The target is a tail tube protein.

Target sequence: MSTYTALTERSALPVNIGGTVIYCESFRISAARVMKEESTADGGTVLTNSAFRSSRLAFTGRVCITDDPEDIILGYNALVRSASGFGINYMGLSFSDCRMLSYTLEDKGGEWADVTVTVMTAEPVIREVTP

Starting minibinder sequence: SLSEEELIELVEEEYREPLVRKIKKRLKQGSSTEKDRRKMVEFYVQELFEEFGIKSEKAAREFSKEILKLVQ

The two are predicted to dock like this:
């Protein structure tokens, strides 16, 4: 038999966000630089690189809701409303000072809910330090 | 041509060892409570069965119990 998606190393990697483990079936990351081209008095131009656009991360997958589903929702709401950043370790990478931009959770009446969490961080990604 | 029961037996036999190996690796990288182990096993068994179109909840529960013993 051929190898199926369910057995690959990256299939449904767990990610802990706010104390809740998401079995992440889809992950998206984007990052960009903010640059502006301005004219100078001598007829030249200057590239003004004053910032990097924050990285946006999106984790889509499933969470187990059988124990305390209200704790999951309250936890995510607290992260959306928080002024404090948090860390995420995923795929061997470490993302620091993440801020939750949004979440959705769809409870369909079973043991597993569909979830999407979108976060942003202005900090550079680094390789996760393995103990 | 295969019955669901026959498909279940083939999938379990073919994928038992790779599934155990995947789960053991994930447990070493993260949480190790009994609750966490059970949830992880249940999810990955469900994922495997979904890939093959197996809908039997009973078979998923029974295979999960077997896998949980093997990853402890």
């Amino acid at each position: 038999m051929s190898t199926y998606t369910a057995l690959t190393e990256r299939s449904a990697l767990p990610v802990n966000i706010g104390g809740t483990v998401i079995y992440c079936e889809s992950f998206r990351i984007s990052a960009a630089r903010v640059m502006k081209e301005e004219s100078t008095a001598d007829g030249g131009t200057v590239l003004t690189n004053s910032a990097f656009r924050s990285s946006r991360l999106a984790f889509t997958g499933r969470v187990c809701i059988t124990d305390d589903p209200e704790d999951i929702i309250l936890g995510y709401n607290a992260l959306v409303r928080s002024a404090s950043g948090f860390g995420i370790n995923y795929m061997g990478l470490s993302f620091s000072d993440c801020r939750m931009l949004s979440y959705t959770l769809e409870d369909k009446g079973g043991e597993w809910a569909d979830v999407t969490v979108t976060v942003m961080t202005a900090e550079p990604v680094i390789r996760e330090v393995t103990p | 041509s295969l019955s669901e029961e026959e498909l279940i037996e083939l999938v379990e036999e073919e994928y038992r060892e790779p599934l155990v190996r995947k789960i053991k690796k994930r447990l070493k990288q993260g949480s190790s409570t009994e609750k966490d182990r059970r949830k992880m096993v249940e999810f990955y068994v469900q994922e495997l069965f979904e890939e093959f179109g197996i809908k039997s909840e009973k078979a998923a529960r029974e295979f999960s119990k077997e896998i949980l013993k093997l990853v402890q």

All structures and effects on binding described here come from computational prediction, not from laboratory measurement.

Computationally, the binder carrying Lys39→Gln binds comparably to the starting design, which serves as the reference until a variant improves on it. Lys39, in helix 2, lies against target Cys64 and forms a salt bridge with target Asp67. Glutamine keeps only the Cys64 contact, while the backbone of binder Met40 gains a hydrogen bond to target Tyr23. The salt bridge appears dispensable, but the swap is not kept.

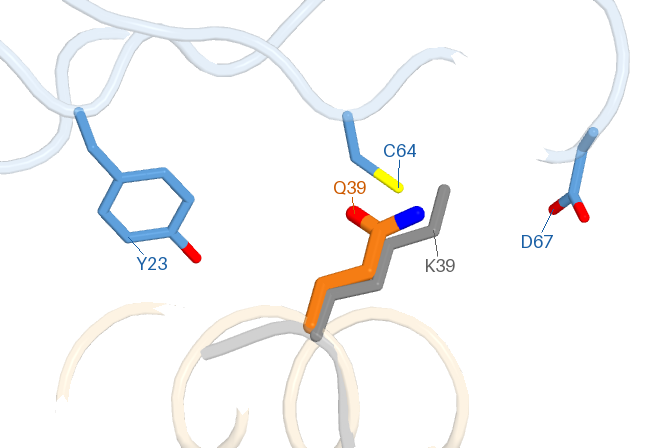
Lys39→Gln, with the old side chain in gray, the new one in orange and target Tyr23, Cys64 and Asp67 in blue. Here and below, any dashes link polar atoms that lie close in one sampled model; the text goes by what most predictions agree on, which may be fewer bonds.

The Glu42→Arg variant outperforms the reference in predicted binding. Glu42, in helix 2, places a negative charge close to target Glu111, whereas arginine forms a salt bridge with it. Turning repulsion into attraction probably accounts for the gain, even though binder Glu51 loses its contact with target Tyr4. This variant becomes the reference.

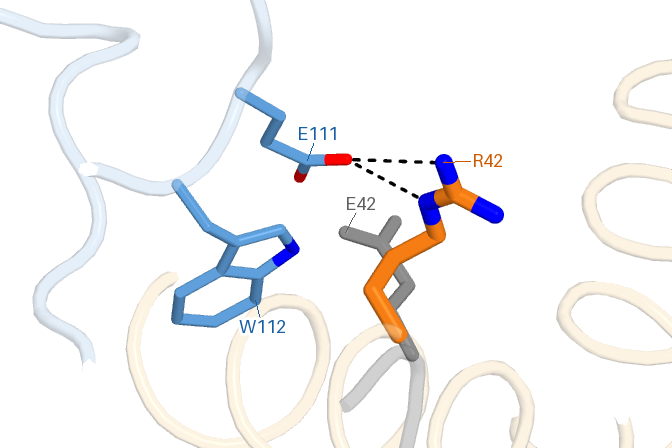
Glu42→Arg with target Glu111 and Trp112.

Within the binder, Glu47→Asp greatly decreases predicted affinity and is not kept. Glu47, in helix 2, rests against target Ser11 and hydrogen-bonds to the backbone of target Ala12. Aspartate has the same charge but is one carbon shorter, and this reference may depend on the longer reach. The variant cannot be placed reliably on the target, so that explanation is tentative.

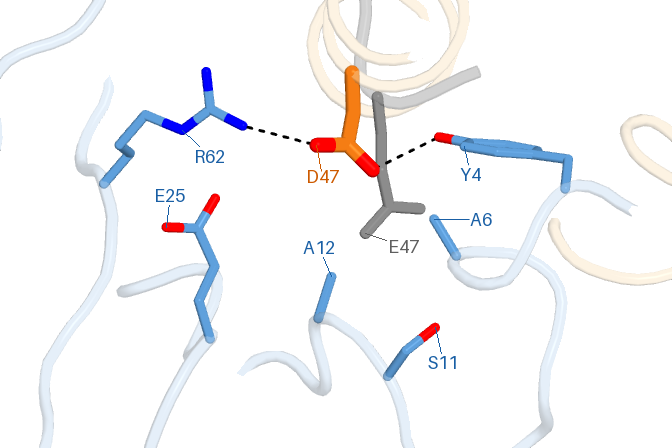
Glu47→Asp with target Tyr4, Ala6, Ser11, Ala12, Glu25 and Arg62.

The binder carrying Arg26→Gly and Gln46→Ser is computed to bind less favorably than the reference. Arg26, in helix 1, contacts target Pro14 and hydrogen-bonds to the target Ala12 backbone, while Gln46, in helix 2, hydrogen-bonds to target Trp112. Smaller residues would probably give up these contacts, and glycine can also destabilize a helix. No dependable binding geometry emerges, and the two effects cannot be separated. Neither swap is retained.

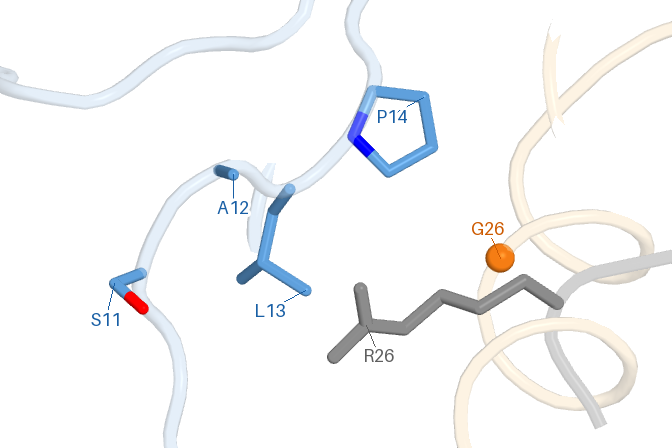
Arg26→Gly with target Ser11, Ala12, Leu13 and Pro14.

The variant combining Tyr44→Leu and Glu47→Asn falls far below the reference in modelled binding and is set aside. Both original helix 2 residues hydrogen-bond to the backbone of target Ala12, and Tyr44 also lies against target Tyr23. Leucine lacks the ring and hydroxyl of tyrosine, and asparagine is shorter than glutamate and uncharged. Either change could be responsible, and the variant's placement is too uncertain to show new contacts.

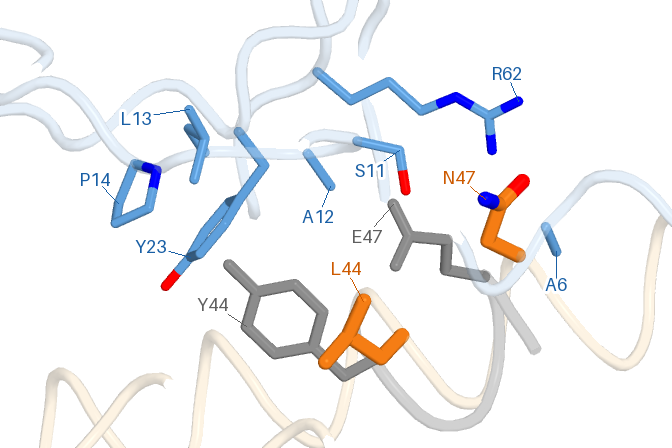
Tyr44→Leu and Glu47→Asn with target residues including Ser11, Ala12 and Tyr23.

The Ser31→Pro swap leaves predicted affinity essentially unaltered. Neither residue makes a lasting contact with the target from this loop position. The loop seems to accept the more rigid proline without benefit, and the reference stands.

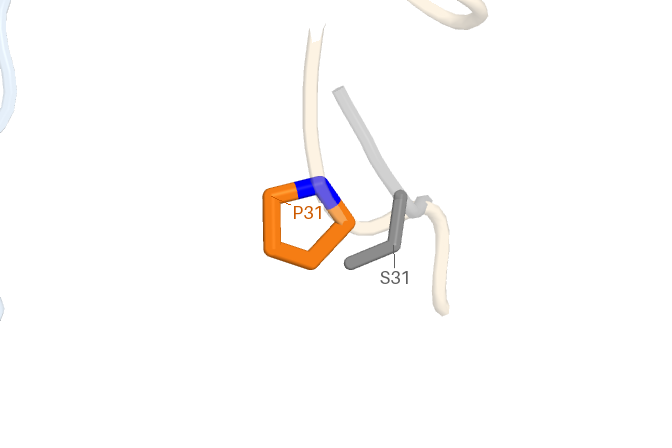
Ser31→Pro, with no target residue near enough to be drawn.

Computationally, the binder carrying Arg26→Leu binds more favorably than the reference. Leucine gives up the hydrogen bond to the target Ala12 backbone but stays against target Pro14. A compact hydrophobic side chain plausibly suits the nonpolar proline ring better than a long, flexible, charged one. Leu26 joins Arg42 in the new reference.

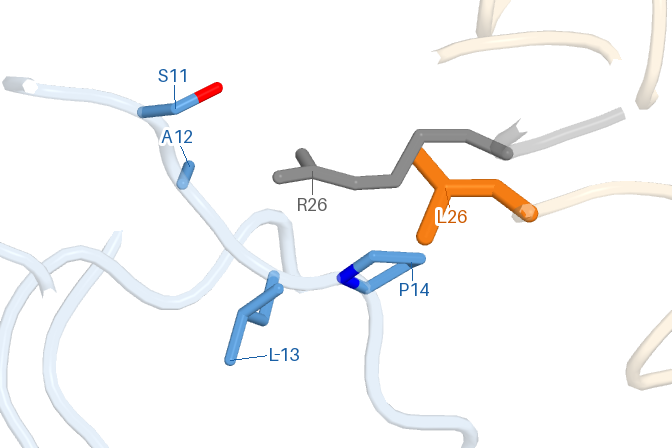
Arg26→Leu with target Ser11, Ala12, Leu13 and Pro14.

The variant with Phe43→Met and Glu50→Phe underperforms the reference in predicted binding by a wide margin. In helix 2, Phe43 sits among target Ala12, Tyr23, Arg62 and Trp112, and Glu50 forms a salt bridge with that same arginine. The swaps remove both a well-surrounded ring and a complementary charge, and either loss may matter. The bound arrangement is no longer well defined, and both swaps are dropped.

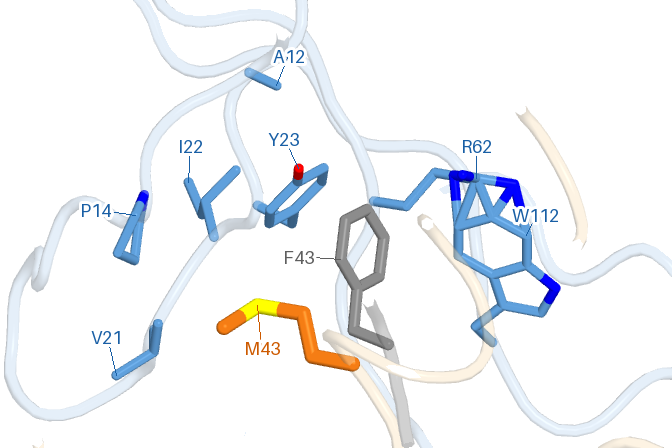
Phe43→Met with target residues including Ala12, Tyr23, Arg62 and Trp112.

On its own, Glu50→Gln decreases the binder's computed affinity and is not adopted. The neutral amide loses the salt bridge to target Arg62 and finds no stable partner. Binder Glu47 also loses its contacts with target Ser11 and Ala12 and ends up near the like-charged target Glu25. The cost may therefore reflect this disturbance as well as the missing bridge.

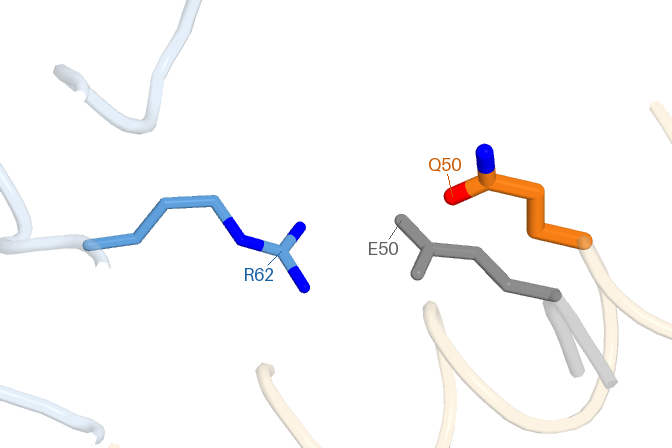
Glu50→Gln with target Arg62.

The binder carrying Gln29→Lys is predicted to bind about as well as the reference, which is unchanged. Neither side chain engages the target consistently from this helix 1 position, so the added charge apparently has little to act on.

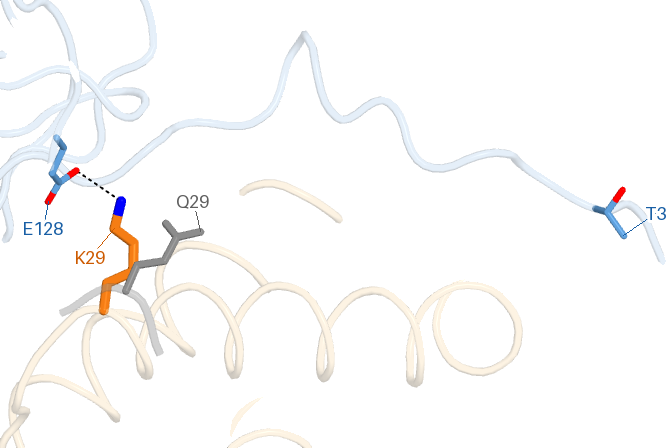
Gln29→Lys with target Thr3 and Glu128.

The variant pairing Gly30→Val with Lys39→His far outperforms the reference in modelled binding. In the loop, valine adds a nonpolar contact with target Pro14 that glycine does not make. His39 stays against target Cys64, while binder Arg38 takes over the salt bridge to target Asp67. Elsewhere, binder Arg42 gains contact with target Trp112, binder Glu50 loses its bridge to target Arg62, and binder Glu57 comes near the like-charged target Glu111. The added packing may outweigh these apparent costs, although neither swap can be credited alone. Both enter the reference.

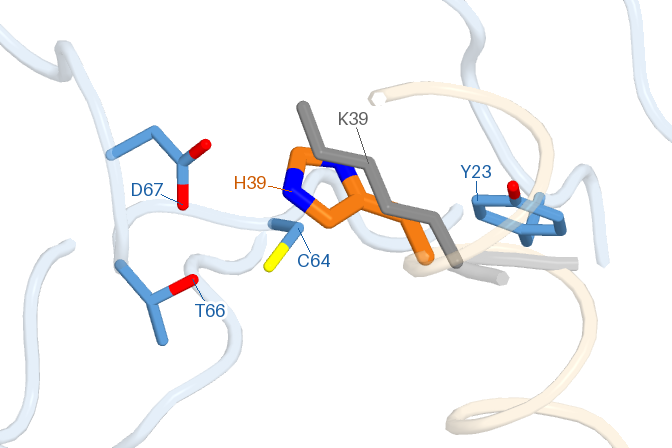
Lys39→His with target Tyr23, Cys64, Thr66 and Asp67.

Within the binder, Lys25→Glu does not appreciably alter predicted affinity and is not kept. This helix 1 position has no persistent target contact in either the reference or the variant, which probably explains why it tolerates a charge reversal.

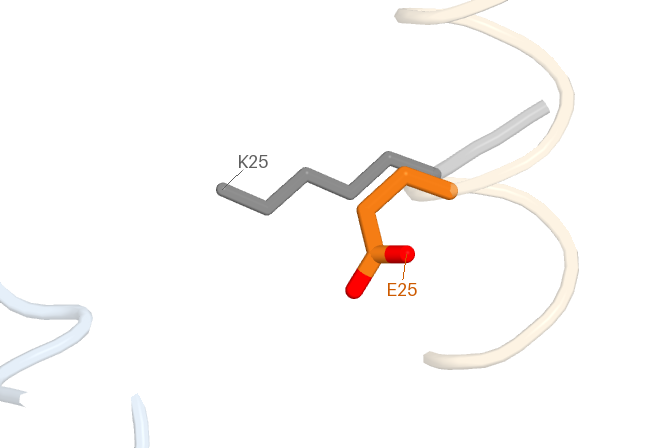
Lys25→Glu, with no target residue close enough to appear.

Computationally, the binder carrying Phe43→Asn binds much less favorably than the reference. Asparagine still touches target Tyr23 and Trp112 and hydrogen-bonds to target Arg62, but the packing against target Ala12 and Arg62 is gone. Binder Gln46 also loses its hydrogen bonds to target Glu111 and Trp112. A small polar group seems a poor substitute for a broad aromatic surface here, and Phe43 stays.

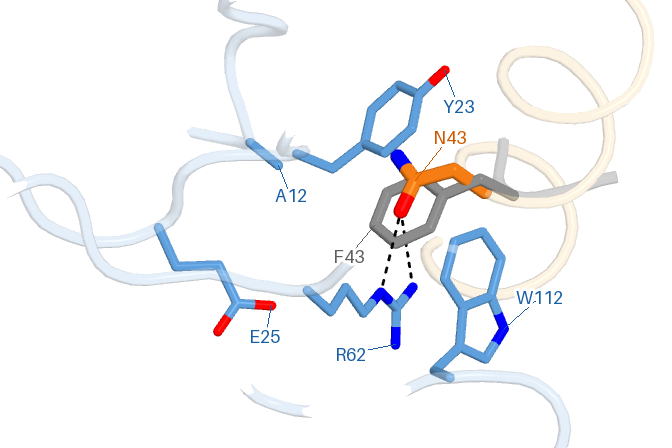
Phe43→Asn with target Ala12, Tyr23, Glu25, Arg62 and Trp112.

The variant with Arg42→Met and Phe43→Ile greatly underperforms the reference in predicted binding and is discarded. Met42 lies against target Cys64 and Trp112 but cannot form the salt bridge with target Glu111, which also loses its bridge to binder Arg61. Ile43 reaches target Tyr23 and Trp112 but not Ala12 or Arg62. Hydrophobicity alone appears insufficient for this pair of positions, though each swap's share of the loss is unknown.

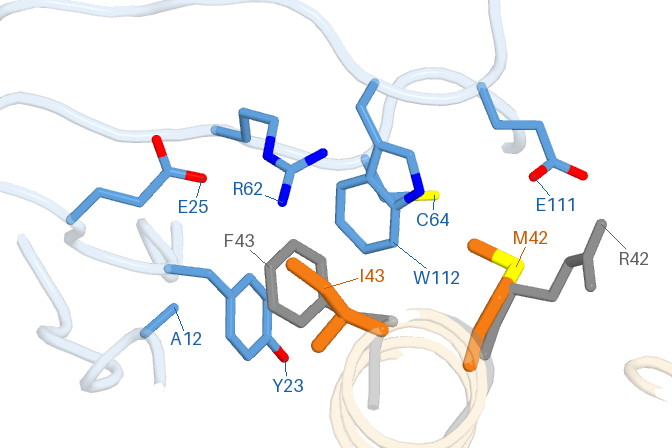
Arg42→Met and Phe43→Ile with target residues including Tyr23, Cys64, Glu111 and Trp112.

Introduced into the current reference, Glu47→Asp leaves computed affinity about the same. Glutamate hydrogen-bonds to target Ser11 and the target Ala12 backbone, whereas aspartate only grazes Ser11, and binder Tyr44 loses its packing against Ala12. These contacts do not explain why a previously costly swap is now tolerated, although the swaps adopted since may make the interface less dependent on this position. Glu47 is retained.

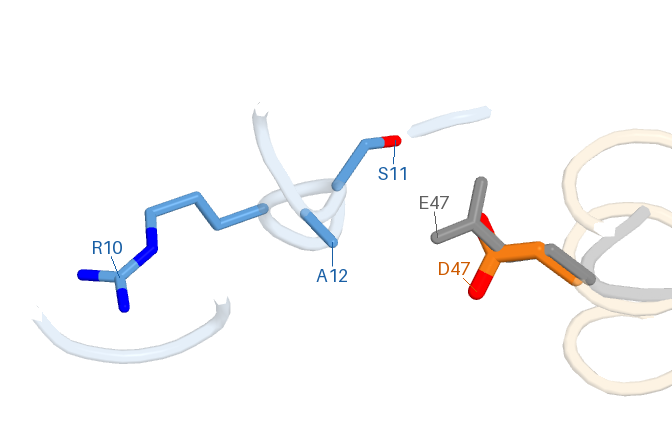
Glu47→Asp with target Arg10, Ser11 and Ala12.

The binder carrying Val30→Ala and Arg42→Ala is expected to bind less well than the reference. Ala30 no longer reaches target Pro14, and Ala42 loses the salt bridge to target Glu111 and scarcely meets target Trp112. Binder Gln46 and Arg61 also disengage from Glu111. Binder Glu50 regains its bridge to target Arg62 and binder Glu57 no longer sits near Glu111, but this apparently does not compensate. Either truncation could contribute, and neither is kept.

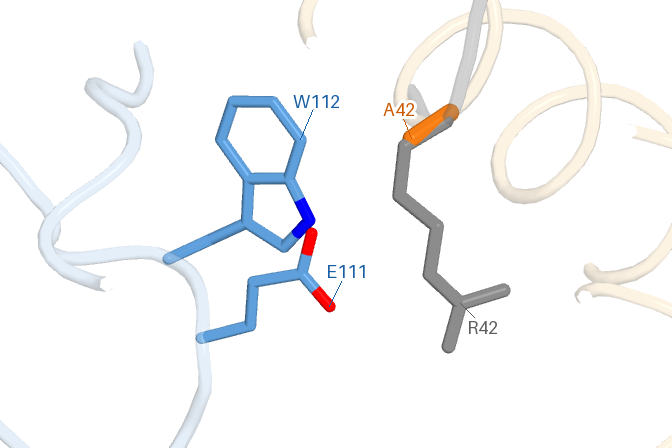
Arg42→Ala with target Glu111 and Trp112.

The Lys22→Arg variant parallels the reference in predicted binding. Lys22, in helix 1, hydrogen-bonds to target Ser11. Arginine instead lies against target Leu7, which binder Tyr15 now also touches. The exchange of a polar contact for packing seems roughly even, and the reference stands.

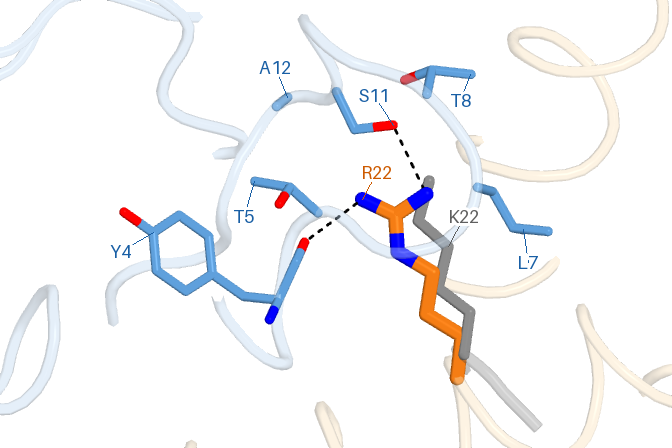
Lys22→Arg with target residues including Leu7 and Ser11.

The Glu47→Tyr swap decreases the binder's modelled affinity and is not carried forward. Tyrosine rests against target Thr5, Ala6 and Ala12 but gives up the hydrogen bonds to Ser11 and the Ala12 backbone. Helix 1 gains contacts with target Ala6 and Leu7, while binder Val30, Arg42 and Gln46 lose theirs with target Pro14, Trp112 and Glu111, respectively. The bulky ring may shift the binder away from more useful interactions.

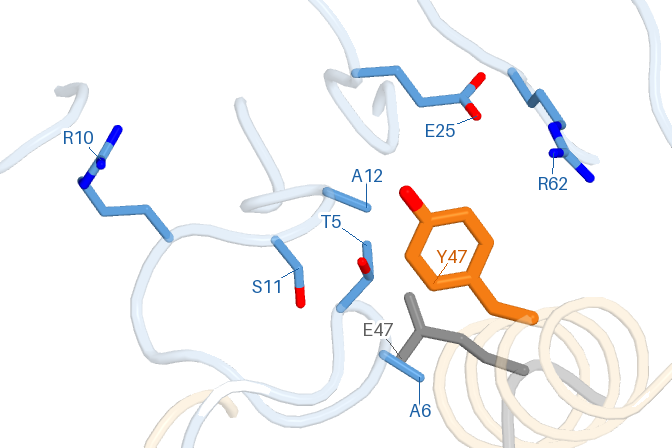
Glu47→Tyr with target residues including Thr5, Ala6, Ser11 and Ala12.

Computationally, the binder carrying Glu47→Leu binds far less favorably than the reference, which again stands. Leucine's side chain cannot hydrogen-bond and only brushes target Ser11 and Arg62. Binder Lys22 switches from target Ser11 to the target Thr8 backbone, and binder Tyr44 loses its packing against target Ala12. Because aspartate also makes little contact yet is tolerated in this reference, the penalty may come from replacing a negative charge with a nonpolar group in polar surroundings.

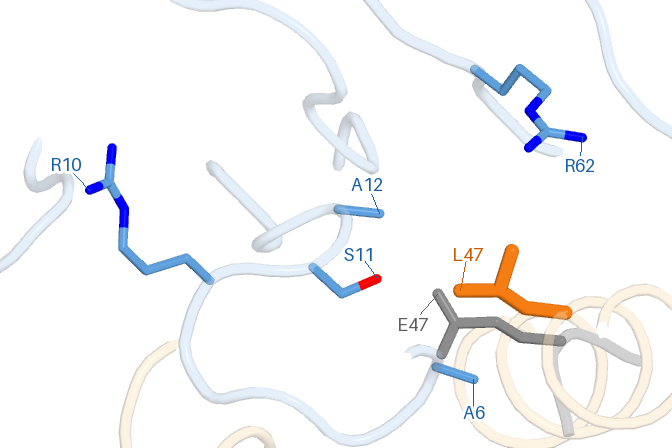
Glu47→Leu with target Ala6, Arg10, Ser11, Ala12 and Arg62.

The best design overall carries Arg26→Leu, Gly30→Val, Lys39→His and Glu42→Arg. It is predicted to bind far better than the starting design, and its interface is modelled with confidence.

Final sequence: SLSEEELIELVEEEYREPLVRKIKKLLKQVSSTEKDRRHMVRFYVQELFEEFGIKSEKAAREFSKEILKLVQ

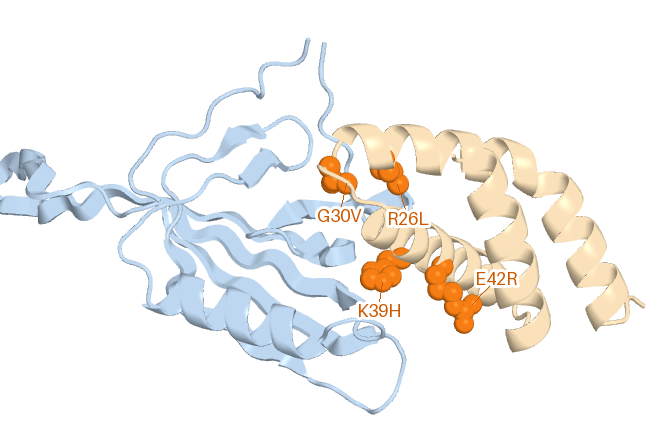
The final complex, with the target in pale blue, the binder in pale orange and the side chains that differ from the start as orange spheres.

Against this target, the predictions favor an interface carried mainly by binder helix 2. At its center, an aromatic Phe43 fits among target Ala12, Tyr23, Arg62 and Trp112, and a long, positive Arg42 pairs with target Glu111 while lying against Trp112. Position 47 favors an acidic side chain, with glutamate reaching target Ser11 and Ala12 and aspartate tolerated only in the improved design. Binder Tyr44 and Gln46 supply further hydrogen bonds, although neither is tested alone. Nonpolar Leu26 and Val30 cover target Pro14, and His39 meets target Cys64, with the benefit of the last two seen only jointly. Binder Arg38 and Arg61 complement target Asp67 and Glu111.

The predictions disfavor losing the ring at binder position 43, placing an acid at position 42, and putting a bulky or nonpolar residue at position 47. Neutralizing Glu50 is also unfavorable where tested, even though its salt bridge is absent from the final complex. The swaps tried at binder positions 22, 25, 29 and 31 make little predicted difference.